Mutating a minibinder against a CPL1-like domain protein

The target is a CPL1-like domain-containing protein from Russulales, possibly a single domain of it, with this sequence: MVSSQLCPATLSACPISSDAISRDVNMLITHGFECVDFRTDLESCGGCAVVDASHDCTSIDGVKSVSCVSGRCQVNACQRGFIPSADGELCLPVL

The starting design is a 73-residue minibinder: DDYFERLKEQFKNTEYAKMIEEQAKRYDELREELKAAAGDPAKVALIQRRMQNLERLGNFIVEDAKELGVKLN

Here is the predicted structure of the unmutated complex.
Amino acid sequence: MVSSQLCPATLSACPISSDAISRDVNMLITHGFECVDFRTDLESCGGCAVVDASHDCTSIDGVKSVSCVSGRCQVNACQRGFIPSADGELCLPVL
Amino acid sequence: DDYFERLKEQFKNTEYAKMIEEQAKRYDELREELKAAAGDPAKVALIQRRMQNLERLGNFIVEDAKELGVKLN
């Protein structure tokens, strides 16, 4: 709902700081927001990273290369000592 | 001296080339967003952090190539 008031139809509104995590339109306008495509945005994949850091695909522990595909992080390669999880969304320590 | 333009050249004939090009594309998008965010310190800081995160991933690729002895351009 809030996204349709602040962003084009295909984009979603995300707060740019923790001060505006509330989904109130006025708080987002006052404290700042950005319009992102949850389907493909690498740093806001499937949701706002300021709300839940797991939506920033570049922050995945052990990741070396990653993409955002259809709103889910898709791990392309993990650092040494990690292997991709079964669903391809995480890197898991080998030890 | 553009970080990802250097990496693209160094890795263009390696198995890392596609990986580097994808990250470079996002980095270029962020650079354009950074220009558009001039005058908004909170947006500038956010975009700069995202660019730094991509550089960190690029560094992991460089370290991997060094340890495996991959020949660079």

The site combines strands, loops and a helix of the target, and the binder meets it with its second and third helices. From helix 2, binder M19 rests against target S65 and A77, while binder R26 forms salt bridges with target D41 and E43 and lies against L42. Along helix 3, binder L46 meets target I16, binder R50 pairs with target E34, and binder R56 hydrogen bonds to the backbone of target T58. Binder L57 sits against target T58 and V63, binder F60 against target Q79, and binder I61 against target K64. Further along, binder D64 pairs with target K64 and R80, and binder E67 also pairs with R80.

Every structure and outcome here is a computed prediction, not a laboratory measurement. Each trial makes one mutation in the reference, which is the best design so far and is initially the starting design.

Trial 1. Introducing L to Y at position 46 into the binder greatly decreases its predicted affinity for the target. In the reference, this helix 3 leucine makes a nonpolar contact with I16 in a target loop. The tyrosine variant cannot be placed on the target with confidence, so there are no new contacts to read. One plausible inference is that a large, rigid ring with a polar tip fits poorly where a flexible aliphatic side chain sat.

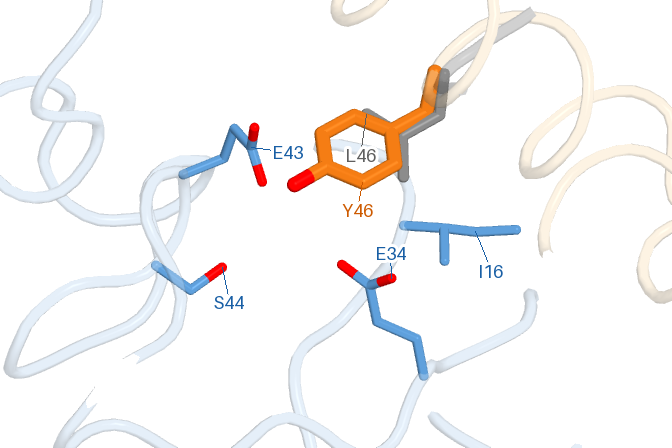
L to Y at binder position 46 near target I16, E34 and E43, with the old side chain in gray, the new one in orange and target residues in blue. Throughout, dashed lines are the polar contacts of just the one model drawn; the description keeps to bonds found in a majority of the models.

Trial 2. With L to Y at position 57, the binder is predicted to grip the target far worse. Binder L57, also in helix 3, nestles against target T58 and V63, whose methyl groups are natural partners for leucine. With tyrosine, no reliable binding arrangement emerges. The ring may need more room than this patch offers, and crowding here could keep the rest of the helix from settling.

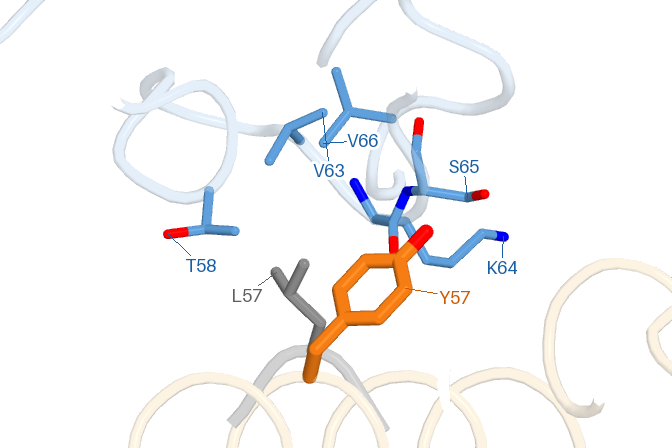
L to Y at binder position 57, with target T58, V63, K64 and S65.

Trial 3. Consider L to E at position 46, which sharply worsens predicted binding. The leucine contact with target I16 gives way to a complex too uncertain to interpret. Glutamate is not much bulkier than leucine, so chemistry is a likelier cause than size. A carboxylate gives up favorable contact with water when it lies against a hydrocarbon, and the nearby target E34 may repel it as well.

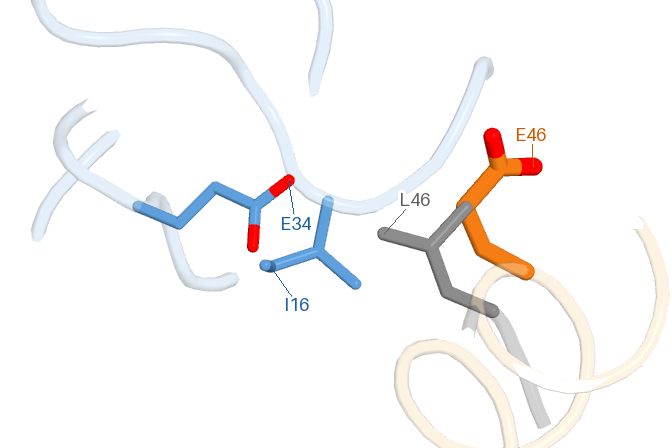
L to E at binder position 46, with target I16 and E34.

Trial 4. What E to Q at position 22 does to predicted binding, relative to the reference, is essentially nothing. Binder E22, in helix 2, only grazes target S67 and N76. Glutamine has nearly the same shape but is neutral and can donate hydrogen bonds, and it forms one with N76. A new hydrogen bond need not be a net gain, perhaps because both partners could otherwise bond to water. The reference keeps E22.

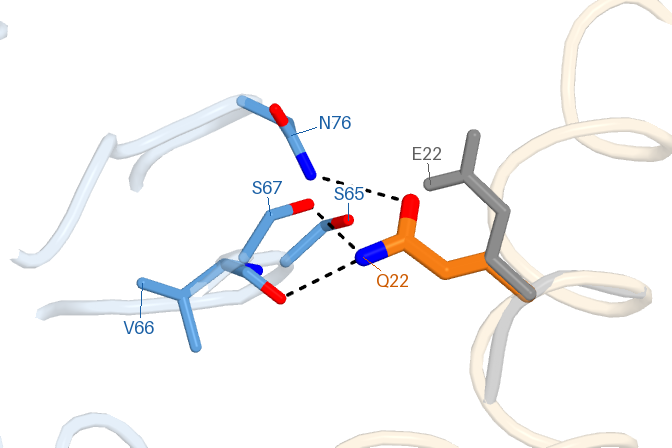
E to Q at binder position 22, with target S65, S67 and N76.

Trial 5. Modeled in this case is L to I at position 46, and it appears to leave binding about where it was. Leucine sits firmly against target I16, whereas isoleucine only brushes I16 and E34. The two side chains share their size and nonpolar character and differ in where they branch. Set beside tyrosine and glutamate, this suggests that a medium aliphatic side chain matters more than the exact contact it makes. The reference keeps L46.

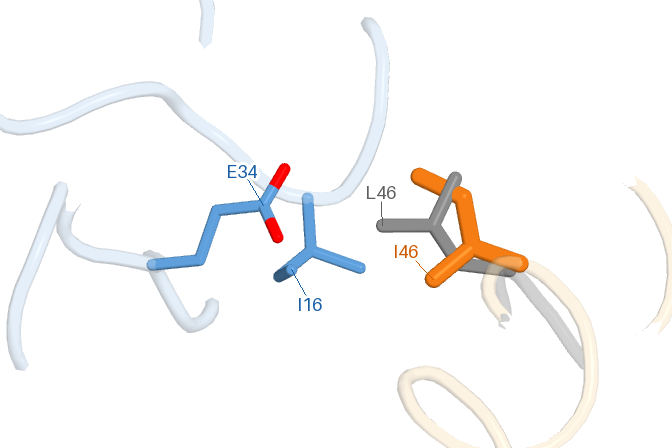
L to I at binder position 46, with target I16 and E34.

Trial 6. The prediction is that R to H at position 50 weakens binding severely. Binder R50 reaches from helix 3 to form a salt bridge with E34 on a target strand, and it also lies against target E43. The histidine variant yields no dependable complex. Histidine is shorter and mostly uncharged at neutral pH, so it probably supplies neither the reach nor the charge that suits these acidic residues.

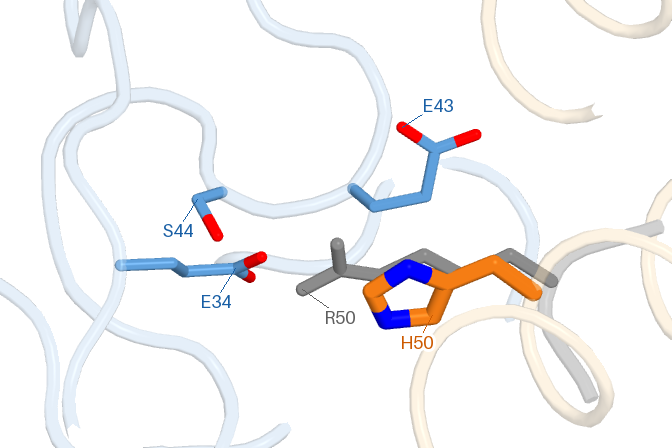
R to H at binder position 50, with target E34, E43 and S44.

Trial 7. Introducing L to K at position 46 lowers the predicted affinity by a wide margin. Lysine might seem able to lay its carbon chain against target I16, as leucine does, while offering a positive charge to target E34. Yet its placement on the target is left unresolved. Both signs of charge fare badly here, so repulsion from E34 cannot be the whole account, and the position seems to favor a compact nonpolar group.

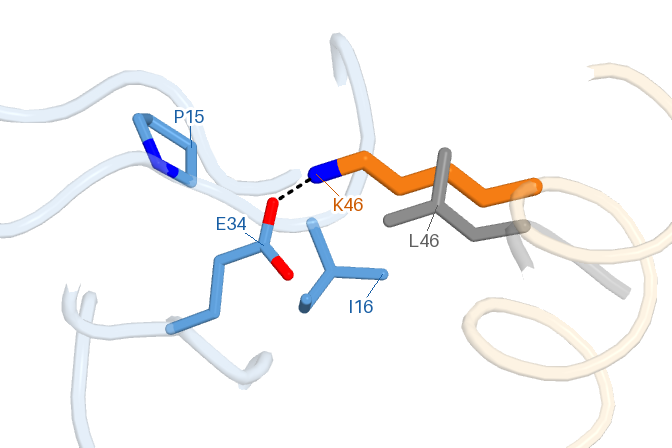
L to K at binder position 46, with target P15, I16 and E34.

Trial 8. With E to A at position 67, the modeled grip on the target stays about the same. Binder E67, in helix 3, both leans against target R80 and forms a salt bridge with it. Alanine keeps the touch but loses the charge pairing, while binder D64 gains close contact with target K64. The salt bridge therefore looks dispensable, although that neighboring gain could be offsetting a small loss. The reference keeps E67.

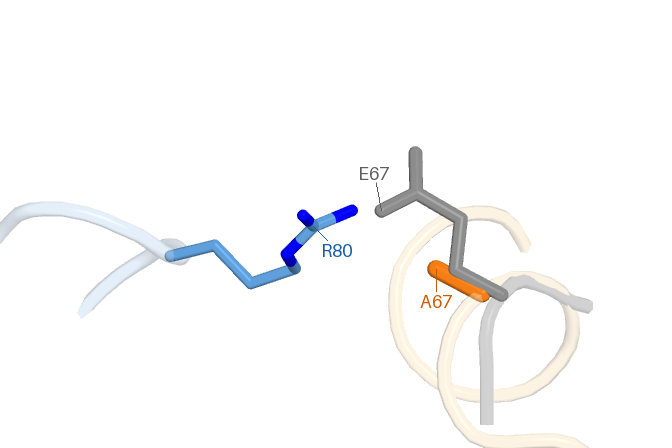
E to A at binder position 67, with target R80.

Trial 9. Consider D to E at position 64, which improves predicted binding. The binder's aspartate, in helix 3, forms salt bridges with target K64 and R80. Glutamate keeps only the bridge to K64, but also lies against that lysine. Meanwhile binder E67 stops leaning on R80, though their salt bridge remains. The extra methylene may allow a more comfortable pairing with K64, and glutamate generally suits a helix better than aspartate, but the contacts alone do not settle the cause. This variant becomes the reference, and E64 is carried forward.

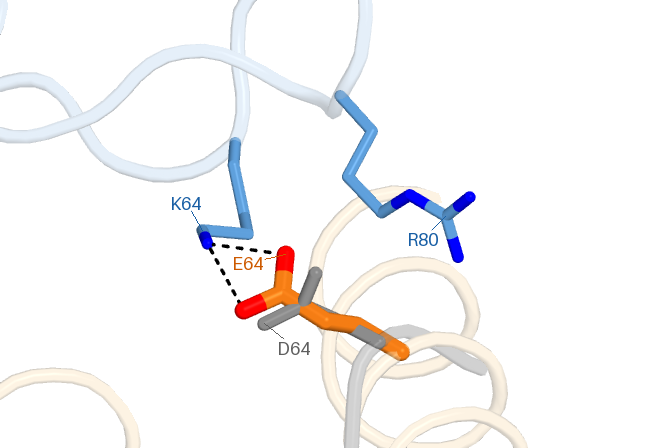
D to E at binder position 64, with target K64 and R80.

Trial 10. Relative to the new reference, A to N at position 42 does essentially nothing to predicted binding. Binder A42 lies about a helical turn from L46 and shares its partner, target I16. The larger, polar asparagine makes only a glancing contact with I16. That this costs so little suggests that position 42 is at the rim of the nonpolar patch, where an amide can face water. The reference keeps A42.

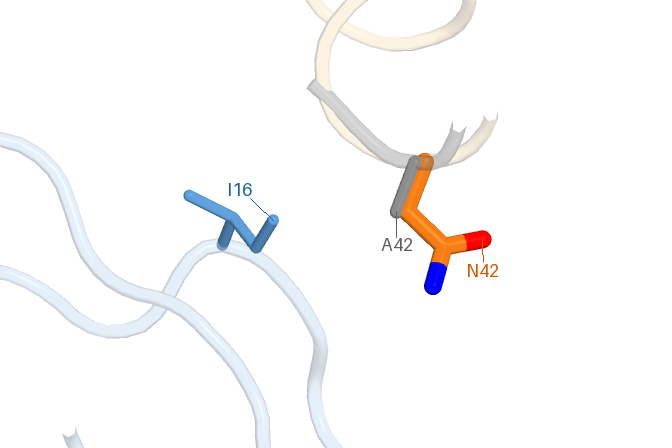
A to N at binder position 42, with target I16.

Trial 11. The mutation modeled here is L to G at position 57, and it appears to impair binding heavily. The contacts of leucine with target T58 and V63 disappear, and the binder adopts a different pose, in which G57 merely skims target F33 and C35. Glycine removes the side chain and also tends to destabilize helices, and either effect could contribute. Taken with the tyrosine result, this suggests that the position needs nonpolar bulk of about leucine's size.

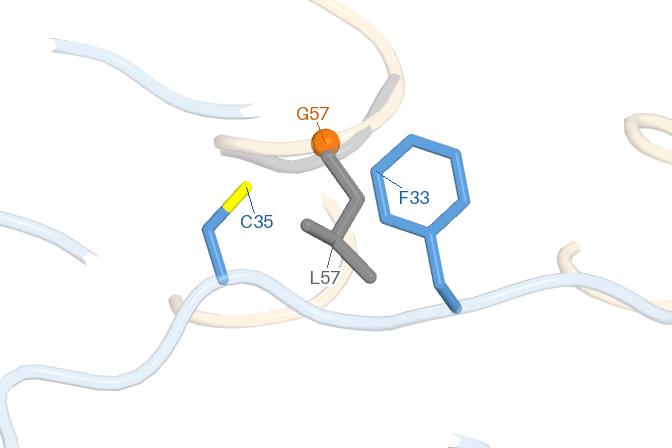
L to G at binder position 57, with target F33 and C35.

Trial 12. The expectation from the model is that R to V at position 26 weakens binding drastically. Binder R26 extends from helix 2 to form salt bridges with D41 and E43 in a target loop. With valine, the binder finds no well-defined position. A short, uncharged side chain can replace neither bridge, so the likely loss is an electrostatic anchor. Valine's weaker preference for helices may add to the cost.

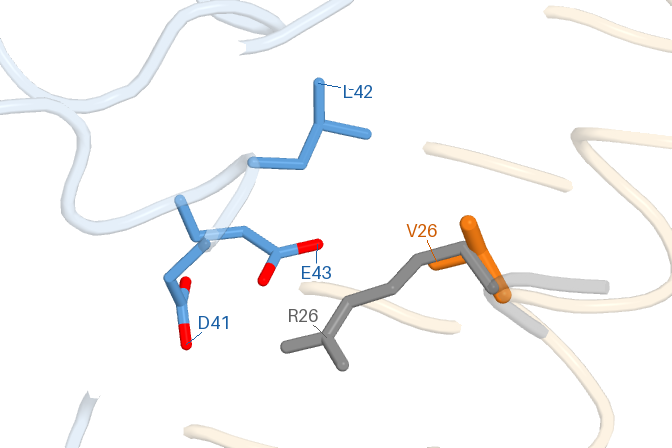
R to V at binder position 26, with target D41, L42 and E43.

Trial 13. Introducing F to Y at position 60 increases the predicted affinity for the target. Binder F60, in helix 3, rests against target Q79. Tyrosine keeps that contact, adds one with target K64 and hydrogen bonds to the backbone of target R80. Elsewhere, binder R26 settles against target L42, and binder M19 loses its contact with target A77. The gain plausibly comes from keeping a ring where one already fits while adding a hydroxyl within reach of a partner. This variant becomes the reference, carrying both Y60 and E64.

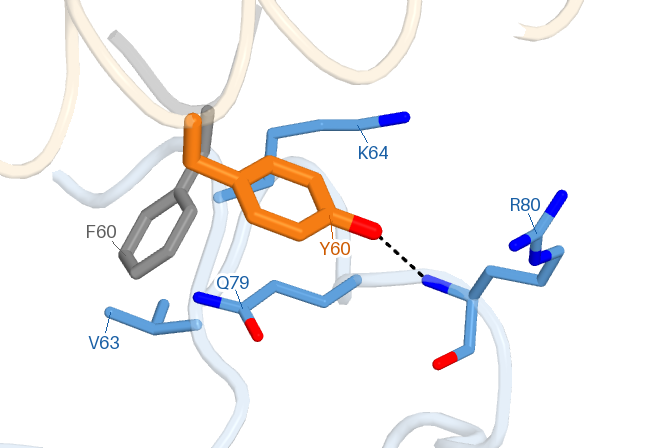
F to Y at binder position 60, with target V63, K64, Q79 and R80.

Trial 14. With E to Q at position 67, the binder is expected to hold the target about as well as the reference does. Glutamate forms a salt bridge with target R80, whereas the neutral glutamine keeps no lasting contact with the target. This agrees with the alanine result and strengthens the inference that the charge pair adds little, perhaps because it is exposed to water. The reference keeps E67.

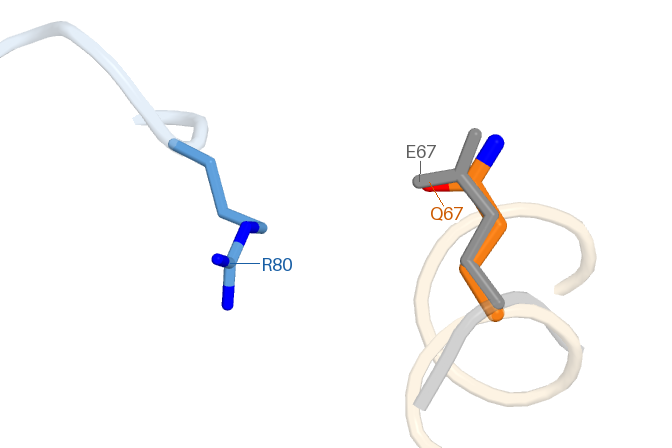
E to Q at binder position 67, with target R80.

Trial 15. Consider E to Q at position 22, now alongside Y60 and E64, which leaves predicted binding roughly unchanged. Binder E22 has only faint contacts with target S65, S67 and N76, and glutamine again forms a hydrogen bond to N76. The same bond thus appears in two backgrounds without a clear benefit in either. The reference keeps E22.

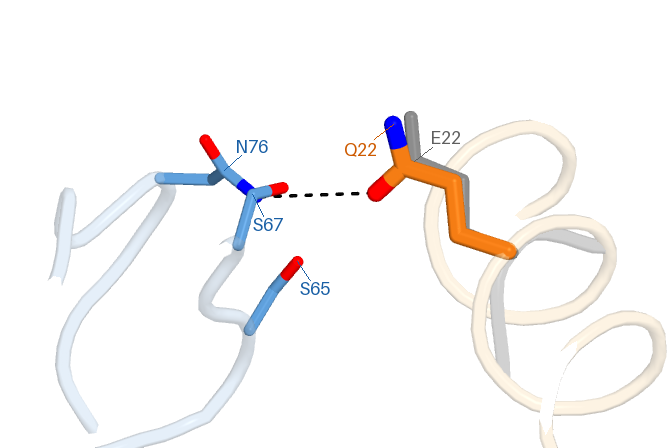
E to Q at binder position 22, with target S65, S67 and N76.

Trial 16. What R to I at position 50 does to predicted binding is reduce it steeply. Arginine pairs with target E34 and lies along target E43, while the isoleucine variant has no trustworthy placement. Isoleucine is tolerated next to the nonpolar target I16 at binder position 46, but here it would face acidic groups. Histidine and isoleucine both lack arginine's length and steady positive charge, which is the simplest explanation for their shared outcome. The reference keeps R50.

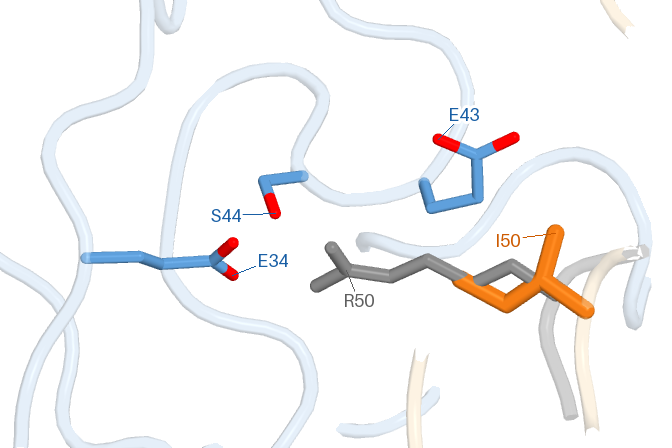
R to I at binder position 50, with target E34, E43 and S44.

The best design overall is the one from trial 13, which combines D to E at position 64 with F to Y at position 60. It is predicted to bind far better than the starting design, and its interface is modeled with confidence. Its sequence is: DDYFERLKEQFKNTEYAKMIEEQAKRYDELREELKAAAGDPAKVALIQRRMQNLERLGNYIVEEAKELGVKLN

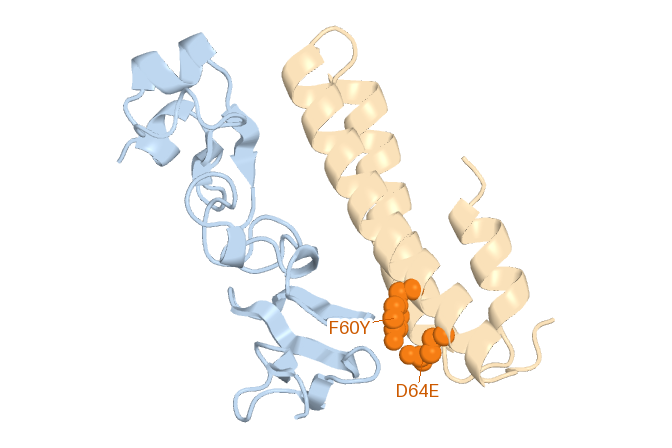
The whole final complex, with the target in pale blue, the binder in pale orange and the side chains that differ from the start as orange spheres.

The predictions favor a binder that answers the target's acidic residues with long, positive side chains: R26 for target D41 and E43, and R50 for target E34. They also favor medium aliphatic side chains at two spots, leucine or isoleucine at position 46 against target I16, and leucine at position 57 against target T58 and V63. Around target K64, Q79 and R80, they prefer tyrosine at binder position 60, whose hydroxyl can reach the R80 backbone, and glutamate at binder position 64, paired with the lysine.

Binder M19, Q23 and I61 also contact the target around K64 in the final model, but their importance is untested. Binder positions 22, 42 and 67 tolerate the substitutions tried, with no clear predicted gain. The changes to avoid, on this computed evidence, are shorter uncharged replacements for either anchoring arginine, tyrosine or a charge at position 46, and tyrosine or glycine at position 57.